Engineer: The target is 2-amino-4-hydroxy-6-hydroxymethyldihydropteridine diphosphokinase from Thiomicrorhabdus.

Target sequence: MSVVESQVFLGLGSNLDNPKRQLERAIEALHSHPEISAVMSSSFYGSKPLGPQDQPDFVNAVLQVSTSLSPQALLKVTQNIEETLGRVKKRHWGERLIDVDILVYGSQVIDEDNLQIPHPQIPNRDFVLLPIQEISPNLSIPNLPNLEQMISALDETFVVALDAS

Starting minibinder sequence: SFSFKDAAEAAKTIKDLLEKYKGADKKGKKKLADELEDLLDYLNKNYRSSPIVRKAFQEALDYIMADQ

A model of the two together, with the target as the first chain:
């Protein structure tokens, strides 16, 4: 029997200076990990931030990866990436650092103090749902409606897919 | 630190913070503006796409920026 690998969906987001490059750096770090294999990456999606409008838009993406890391071990990897890339200065009323969230980990349901899987905010986030629909439109997420139902329930779709250039 | 049931609760919290700000002295205003700034990070993660949250936050920010 080969080592058991799980299909995992990660949500990435940033509105730092040049947030697209920040996501690219996070993707490179994830794909460089010896126990993480790339499967699919969504387009980048942009949306306007709350607060001062002279700050960069948010850019979000979803990755599908395959990994033999346990959920808690994967959490440490994502936290290390956030910490390493997140030492960029913070402005007043301004940008946040990069976030790397574990959205879905195979069919597992985890509810621990430091880790909830599936991520509890999936149904409320167009910047998660639309990228997931792009790369895995038939994804079944434990204890949640199908993607089409969740997208239909949103009050408004605010994100826009960014052009590849 | 922050957790809201829904967008309506988040919007109400923003409006309540603004009302407290309006009634505060100079030291209290600084503290309440800082609190609203801390809330902004949570709102951008969880309610960025919500029209009622966007409206409530923009109204509070516009007031605070004009008052300073």
């Amino acid at each position: 029997m080969s080592v058991v690998e799980s299909q995992v969906f990660l949500g990435l987001g940033s509105n730092l200076d040049n947030p697209k490059r920040q996501l690219e750096r996070a993707i490179e770090a994830l794909h460089s990990h010896p126990e993480i294999s790339a499967v699919m990456s969504s387009s980048f999606y942009g949306s306007k931030p709350l607060g001062p409008q002279d700050q960069p838009d948010f850019v979000n993406a979803v990755l599908q990866v395959s990994t033999s890391l346990s959920p808690q071990a994967l959490l440490k990897v994502t936290q290390n990436i956030e910490e390493t890339l997140g030492r960029v200065k913070k402005r007043h009323w301004g940008e946040r650092l990069i976030d790397v969230d574990i959205l879905v980990y195979g069919s597992q349901v985890i509810d621990e103090d430091n880790l909830q899987i599936p991520h509890p905010q999936i149904p409320n986030r167009d910047f998660v749902l639309l990228p997931i629909q792009e790369i895995s439109p038939n994804l079944s997420i434990p204890n949640l409606p199908n993607l089409e139902q969740m997208i239909s329930a949103l009050d408004e779709t605010f994100v826009v897919a960014l052009d590849a250039s | 630190s922050f957790s809201f049931k829904d967008a309506a609760e988040a919007a109400k919290t923003i409006k309540d913070l603004l009302e407290k700000y309006k009634g505060a002295d100079k030291k209290g205003k600084k503290k309440l503006a800082d609190e609203l700034e801390d809330l902004l990070d949570y709102l951008n993660k969880n309610y960025r796409s919500s029209p009622i949250v966007r409206k409530a936050f923009q109204e509070a920010l516009d007031y605070i920026m004009a008052d300073q």

Analyst: Every structure and outcome here is a computational prediction, not a measurement from an assay.

Engineer: The first candidate makes binder edits S50R, R54H and L61Y. S50 has no stable contact. R54 hydrogen-bonds to the backbone of target K48 and P49 and rests on target L50 and F158, while L61 covers target G51, P52 and W93. Characterise the predicted outcome.

Analyst: Improved binding, so this becomes the baseline. R50 reaches the backbone of target N124 and L154, H54 keeps the packing without the hydrogen bonds, and Y61 covers the same patch as leucine. Binder S49 also gains a backbone hydrogen bond with target F158. Better anchoring of the binder's loop may explain the gain, but no edit is isolated.

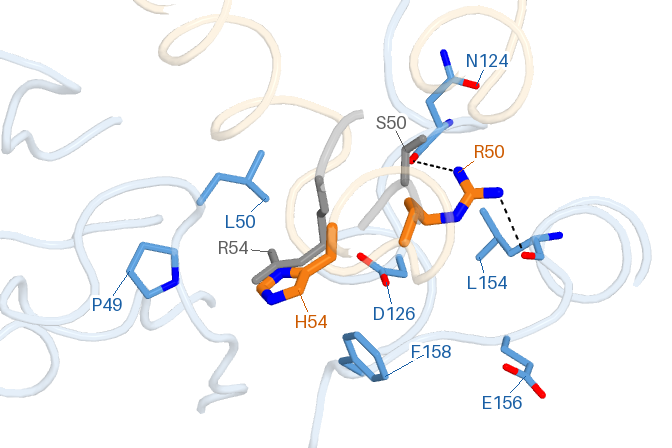
R54H and S50R near target L50, N124, L154 and F158, with old side chains gray, new ones orange and target residues blue. Only one of the repeated predictions is pictured each time, with dashes for its possible hydrogen bonds; the discussion ignores those that don't recur across predictions.

Engineer: Take N44G, K45F and Y61S. N44 packs against target L50 and F58 and bonds to the L50 backbone, K45's backbone bonds to target R125, and Y61 covers target G51, P52 and W93. Is predicted binding impaired?

Analyst: Yes, severely. No reliable complex emerges, so the baseline stays. Glycine and serine probably remove too much packing surface, and glycine can loosen a helix, though K45F may contribute too.

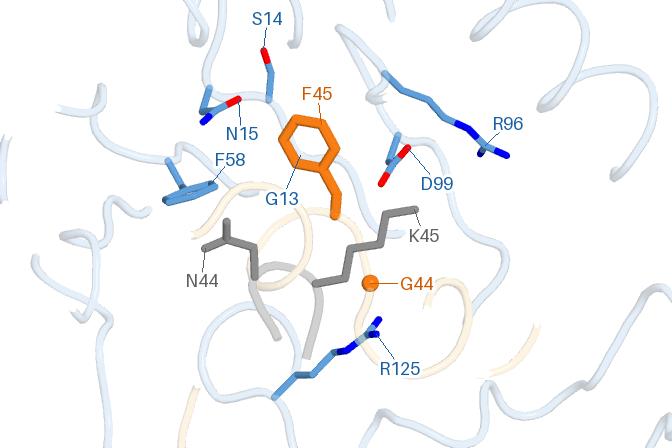
K45F and N44G near target F58, R96, D99 and R125.

Engineer: After L36G, N44Y and R50T, how well does it bind? L36 touches target W93, N44 sits on target L50 and F58, and R50 bonds to the backbone of target N124 and L154.

Analyst: Probably far less well, with no dependable placement on the target. Glycine offers W93 no side chain, threonine lacks arginine's reach, and tyrosine may crowd position 44. Any of these could be responsible.

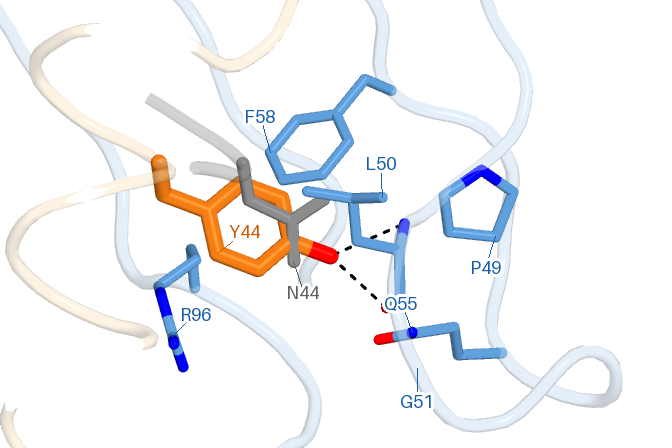
N44Y near target P49, L50, F58 and R96.

Engineer: K5 grazes target N124, L40 packs against target L50 and W93, and S49 bonds to target D126 and the F158 backbone. Do K5G, L40N and S49G weaken or strengthen predicted binding?

Analyst: They weaken it sharply, leaving the binding geometry uncertain. I suspect the polar asparagine against a hydrophobic patch, or the loss of the serine hydroxyl, more than the peripheral K5G.

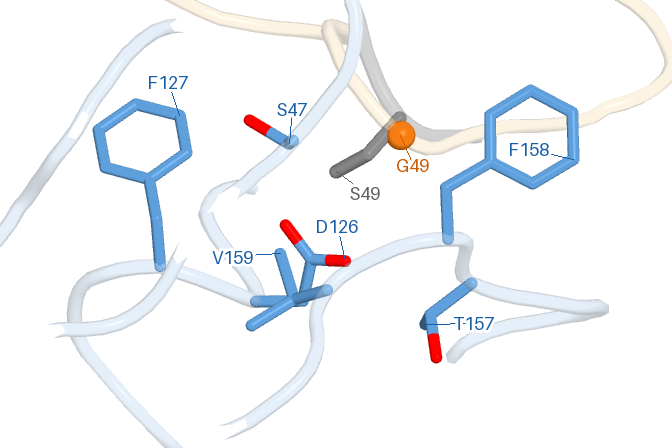
S49G near target D126, T157, F158 and V159.

Engineer: Characterise the predicted outcome of L40D with Y61V. Both old residues touch target W93, with L40 also on target L50 and Y61 on target G51 and P52.

Analyst: Heavily impaired binding, without a trustworthy complex. Burying aspartate's charge against nonpolar groups is usually costly, and valine may be too short to replace the ring. Their effects can't be separated.

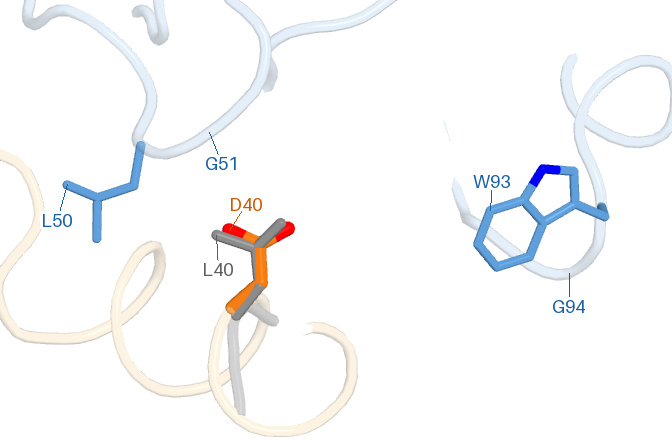
L40D near target L50, G51 and W93.

Engineer: Is predicted binding impaired by N44Q and H54F? N44 bonds to the backbone of target L50 and packs on it and target F58. H54 lies against target L50 and F158.

Analyst: Not at all; it's enhanced, and both edits enter the baseline. Q44 keeps those contacts and extends to target P49 and R96, while F54 adds target K48. A longer amide and a more hydrophobic ring plausibly fill the space around target L50 better, though either could supply most of the gain.

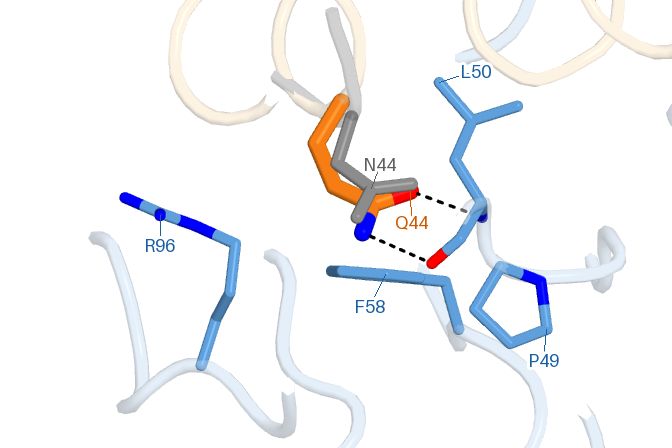
N44Q near target P49, L50, F58 and R96.

Engineer: F57, in the binder's third helix, rests on target L50 and W93. After F57S, how well does it bind?

Analyst: Probably less well, so phenylalanine stays. Serine still touches target L50 but loses W93, and binder L40 loses its contact with target L50. The ring seems to bridge the two hydrophobic residues and support neighbouring packing.

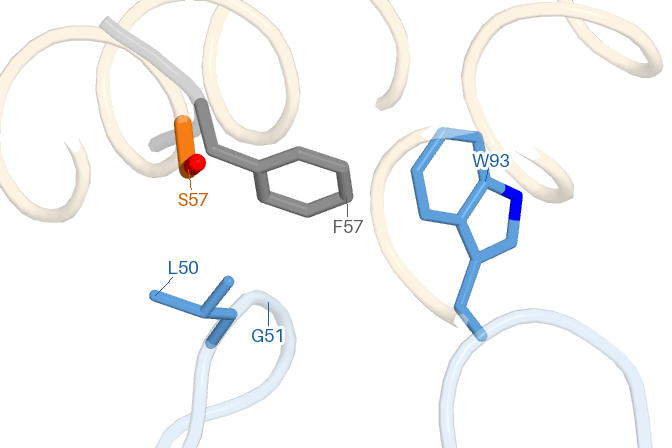
F57S near target L50, G51 and W93.

Engineer: K45 lies against target R96, a like charge, and its backbone bonds to target R125. N46 touches target Q121 and bonds to R125. S49 bonds to target D126, T157 and F158. Do K45Y, N46H and S49K weaken or strengthen predicted binding?

Analyst: They weaken it greatly, and no convincing arrangement remains. Any relief of repulsion at position 45 appears to be outweighed. Lysine may not fit where serine makes short hydrogen bonds, although the new rings could also interfere.

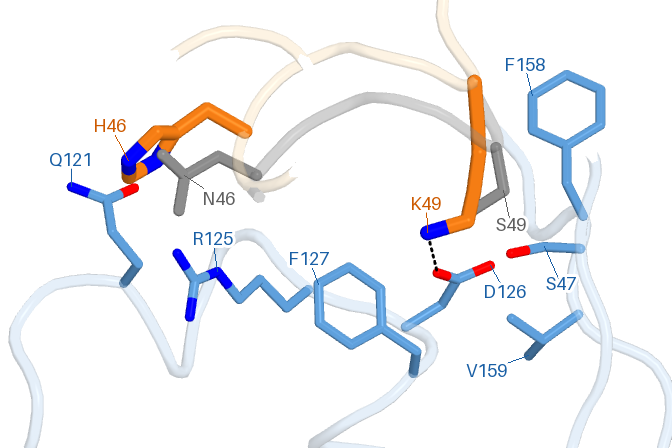
S49K and N46H near target Q121, R125, D126 and F158.

Engineer: Characterise the predicted outcome of E37R with F57D. E37 packs on target H92 and W93, bonding to the histidine and the tryptophan's backbone. F57 spans target L50 and W93.

Analyst: Badly impaired binding, with the complex unresolved. Arginine can't accept hydrogen bonds as glutamate does, and aspartate brings charge to a hydrophobic patch. Serine at 57 already costs something, so F57D probably contributes.

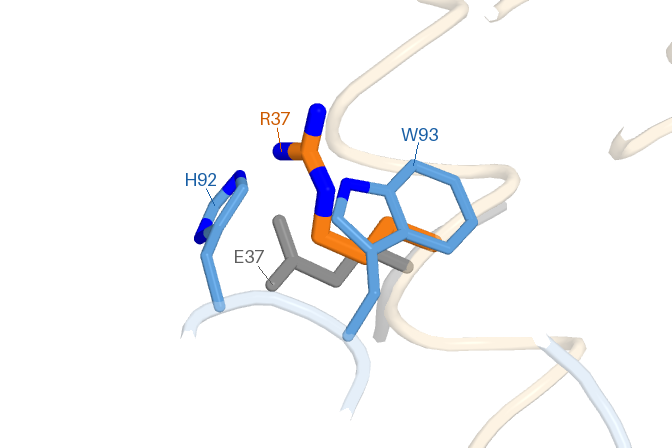
E37R near target H92 and W93, with the variant overlaid on the earlier design's pose.

Engineer: Is predicted binding impaired by Y42S, N46L and S49K? Y42 just brushes target Q121, N46 bonds to target R125, and S49 bonds to target D126, T157 and F158.

Analyst: Yes, drastically; the binder finds no reliable position. Leucine can't reproduce asparagine's side-chain hydrogen bond. S49K again accompanies a large loss, but both times N46 changes too, so the cause stays ambiguous.

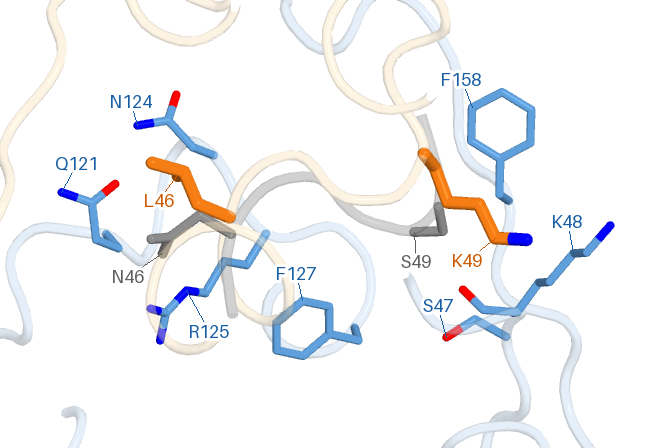
S49K and N46L near target Q121, R125, F127 and F158.

Engineer: L43, in the second helix, makes only glancing contact with target L50. After L43K, how well does it bind?

Analyst: Probably far less well, with no credible docking arrangement. That slight contact doesn't explain so large a loss. Leucine may help hold the binder's helices together, a job poorly suited to a charged lysine.

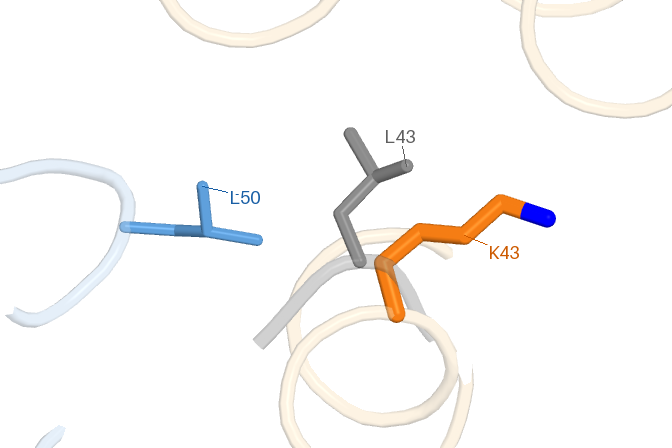
L43K beside target L50.

Engineer: P51, at the start of the third helix, touches target E156 and T157. Does P51M weaken or strengthen predicted binding?

Analyst: It strengthens it, and M51 joins the baseline. Methionine packs against target E156 and F158 and makes a backbone hydrogen bond with E156, while binder R50 gains a salt bridge to target D155. Proline lacks a backbone NH, so restoring that donor is a plausible reason, along with the new packing.

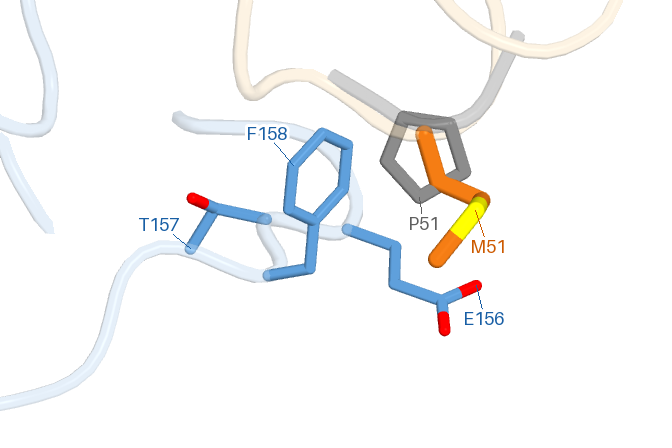
P51M near target E156, T157 and F158.

Engineer: Characterise the predicted outcome of E37M with Q58D. E37 bonds to target H92 and W93, and Q58 rests on target G51 and bonds to its backbone.

Analyst: Strongly impaired binding, with no settled complex. Methionine gives up the carboxylate, while aspartate is shorter than glutamine and lacks its amide donor. Lost hydrogen bonds at either site could account for it.

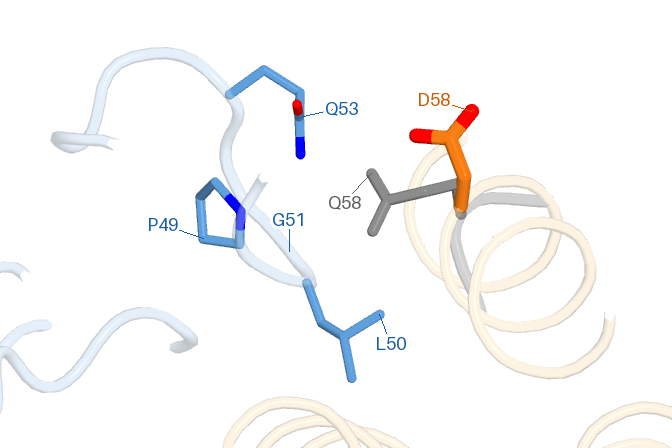
Q58D near target P49, L50, G51 and Q53, with the variant overlaid on the earlier design's pose.

Engineer: K12, in the first helix, has no lasting contact with the target. Is predicted binding impaired by K12R?

Analyst: No, it's about the same, and the baseline keeps lysine. Arginine also stays clear of the target and preserves the charge, which probably explains the indifference.

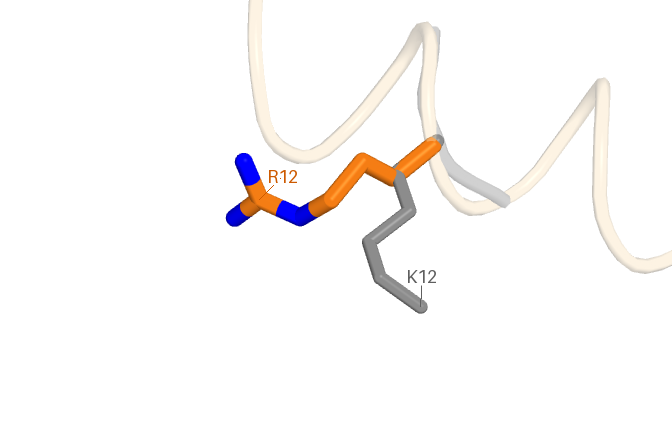
K12R, with no target residue close enough to draw.

Engineer: After E37N and S49D, how well does it bind? E37 engages target H92 and W93. S49 bonds to target D126, T157 and F158 and also touches target V159.

Analyst: Probably much less well, and its placement is unreliable. Asparagine may fall short of glutamate's partners, and aspartate would put a negative charge beside target D126. Neither effect is isolated.

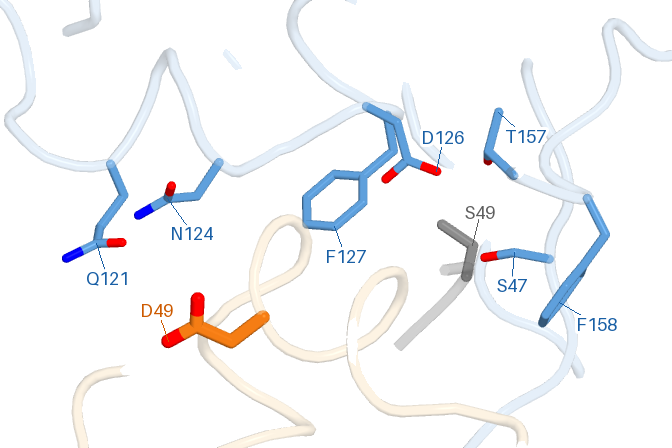
S49D near target D126, T157 and F158, with the variant overlaid on the earlier design's pose.

Engineer: M51 bonds to the backbone of target E156 and packs on target F158, while Y61 covers target G51, P52 and W93. Do M51P and Y61L, both returns to starting residues, weaken or strengthen predicted binding?

Analyst: They weaken it, so the baseline stands. Proline keeps the packing but loses the backbone bond, and leucine misses target P52. This fits the earlier gain from P51M alone, but leaves tyrosine's own value uncertain.

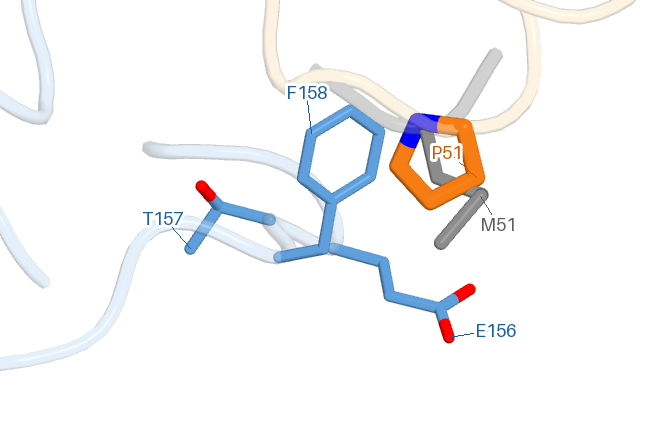
M51P near target E156, T157 and F158.

Engineer: Characterise the predicted outcome of K12R with L18F. Both sit in the first helix, with no steady target contact.

Analyst: Improved binding, and both are kept. Neither new residue engages the target, though binder D41 gains a salt bridge to target K90. Since K12R alone changes little, L18F seems to matter, by itself or with R12. Direct contacts don't explain this; altered packing within the binder might.

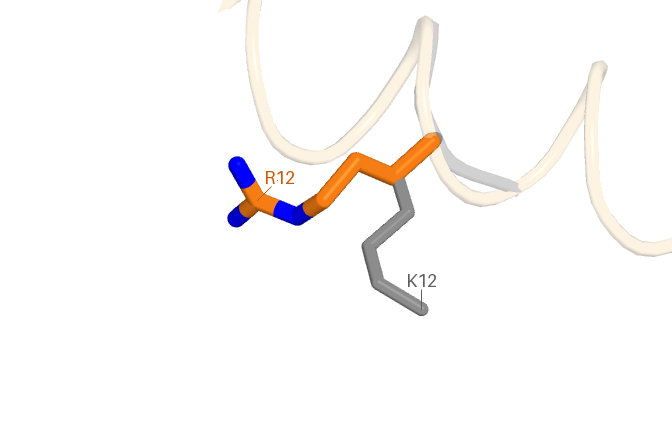
K12R, with no target residue near enough to show.

Engineer: Which design is best overall?

Analyst: This latest baseline, carrying K12R, L18F, N44Q, S50R, P51M, R54F and L61Y. It is predicted to bind far better than the start, with a confidently modelled interface.

Final sequence: SFSFKDAAEAARTIKDLFEKYKGADKKGKKKLADELEDLLDYLQKNYRSRMIVFKAFQEAYDYIMADQ

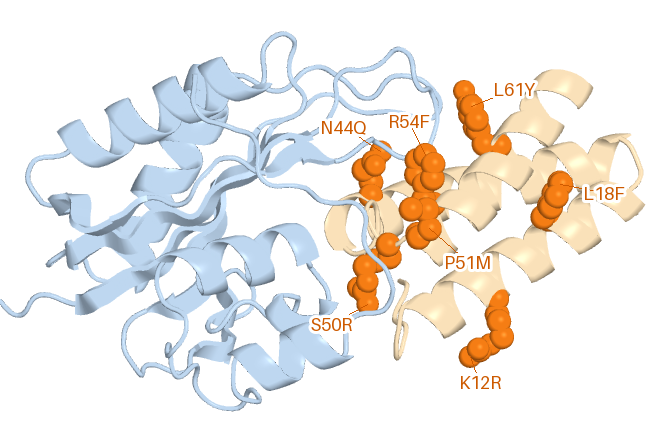
The whole final complex, with the target pale blue, the binder pale orange and side chains that differ from the start as orange spheres.

Engineer: What does this target want from a binder?

Analyst: The predictions favor hydrophobic cover over target L50, G51, P52 and W93, supplied by binder L36, L40, F57 and Y61, with F54 linking target L50 to F158. Around that, they favor polar side chains of suitable reach: E37 for target H92 and W93, Q44 and Q58 for the backbone of target L50 and G51, and N46 for target R125.

In the binder's loop, R48 bonds to target S47 and N60 throughout, though no edit probes it. The favored designs keep a small hydroxyl at 49 for target D126 and a long cation at 50 for target D155, followed by methionine at 51, whose backbone pairs with target E156.

The predictions disfavor shrinking F57, putting lysine at 43 and keeping proline at 51. Less certainly, because those edits come in combinations, they argue against polar residues at 40, charge at 49 or 57, small residues at 61 and replacing E37.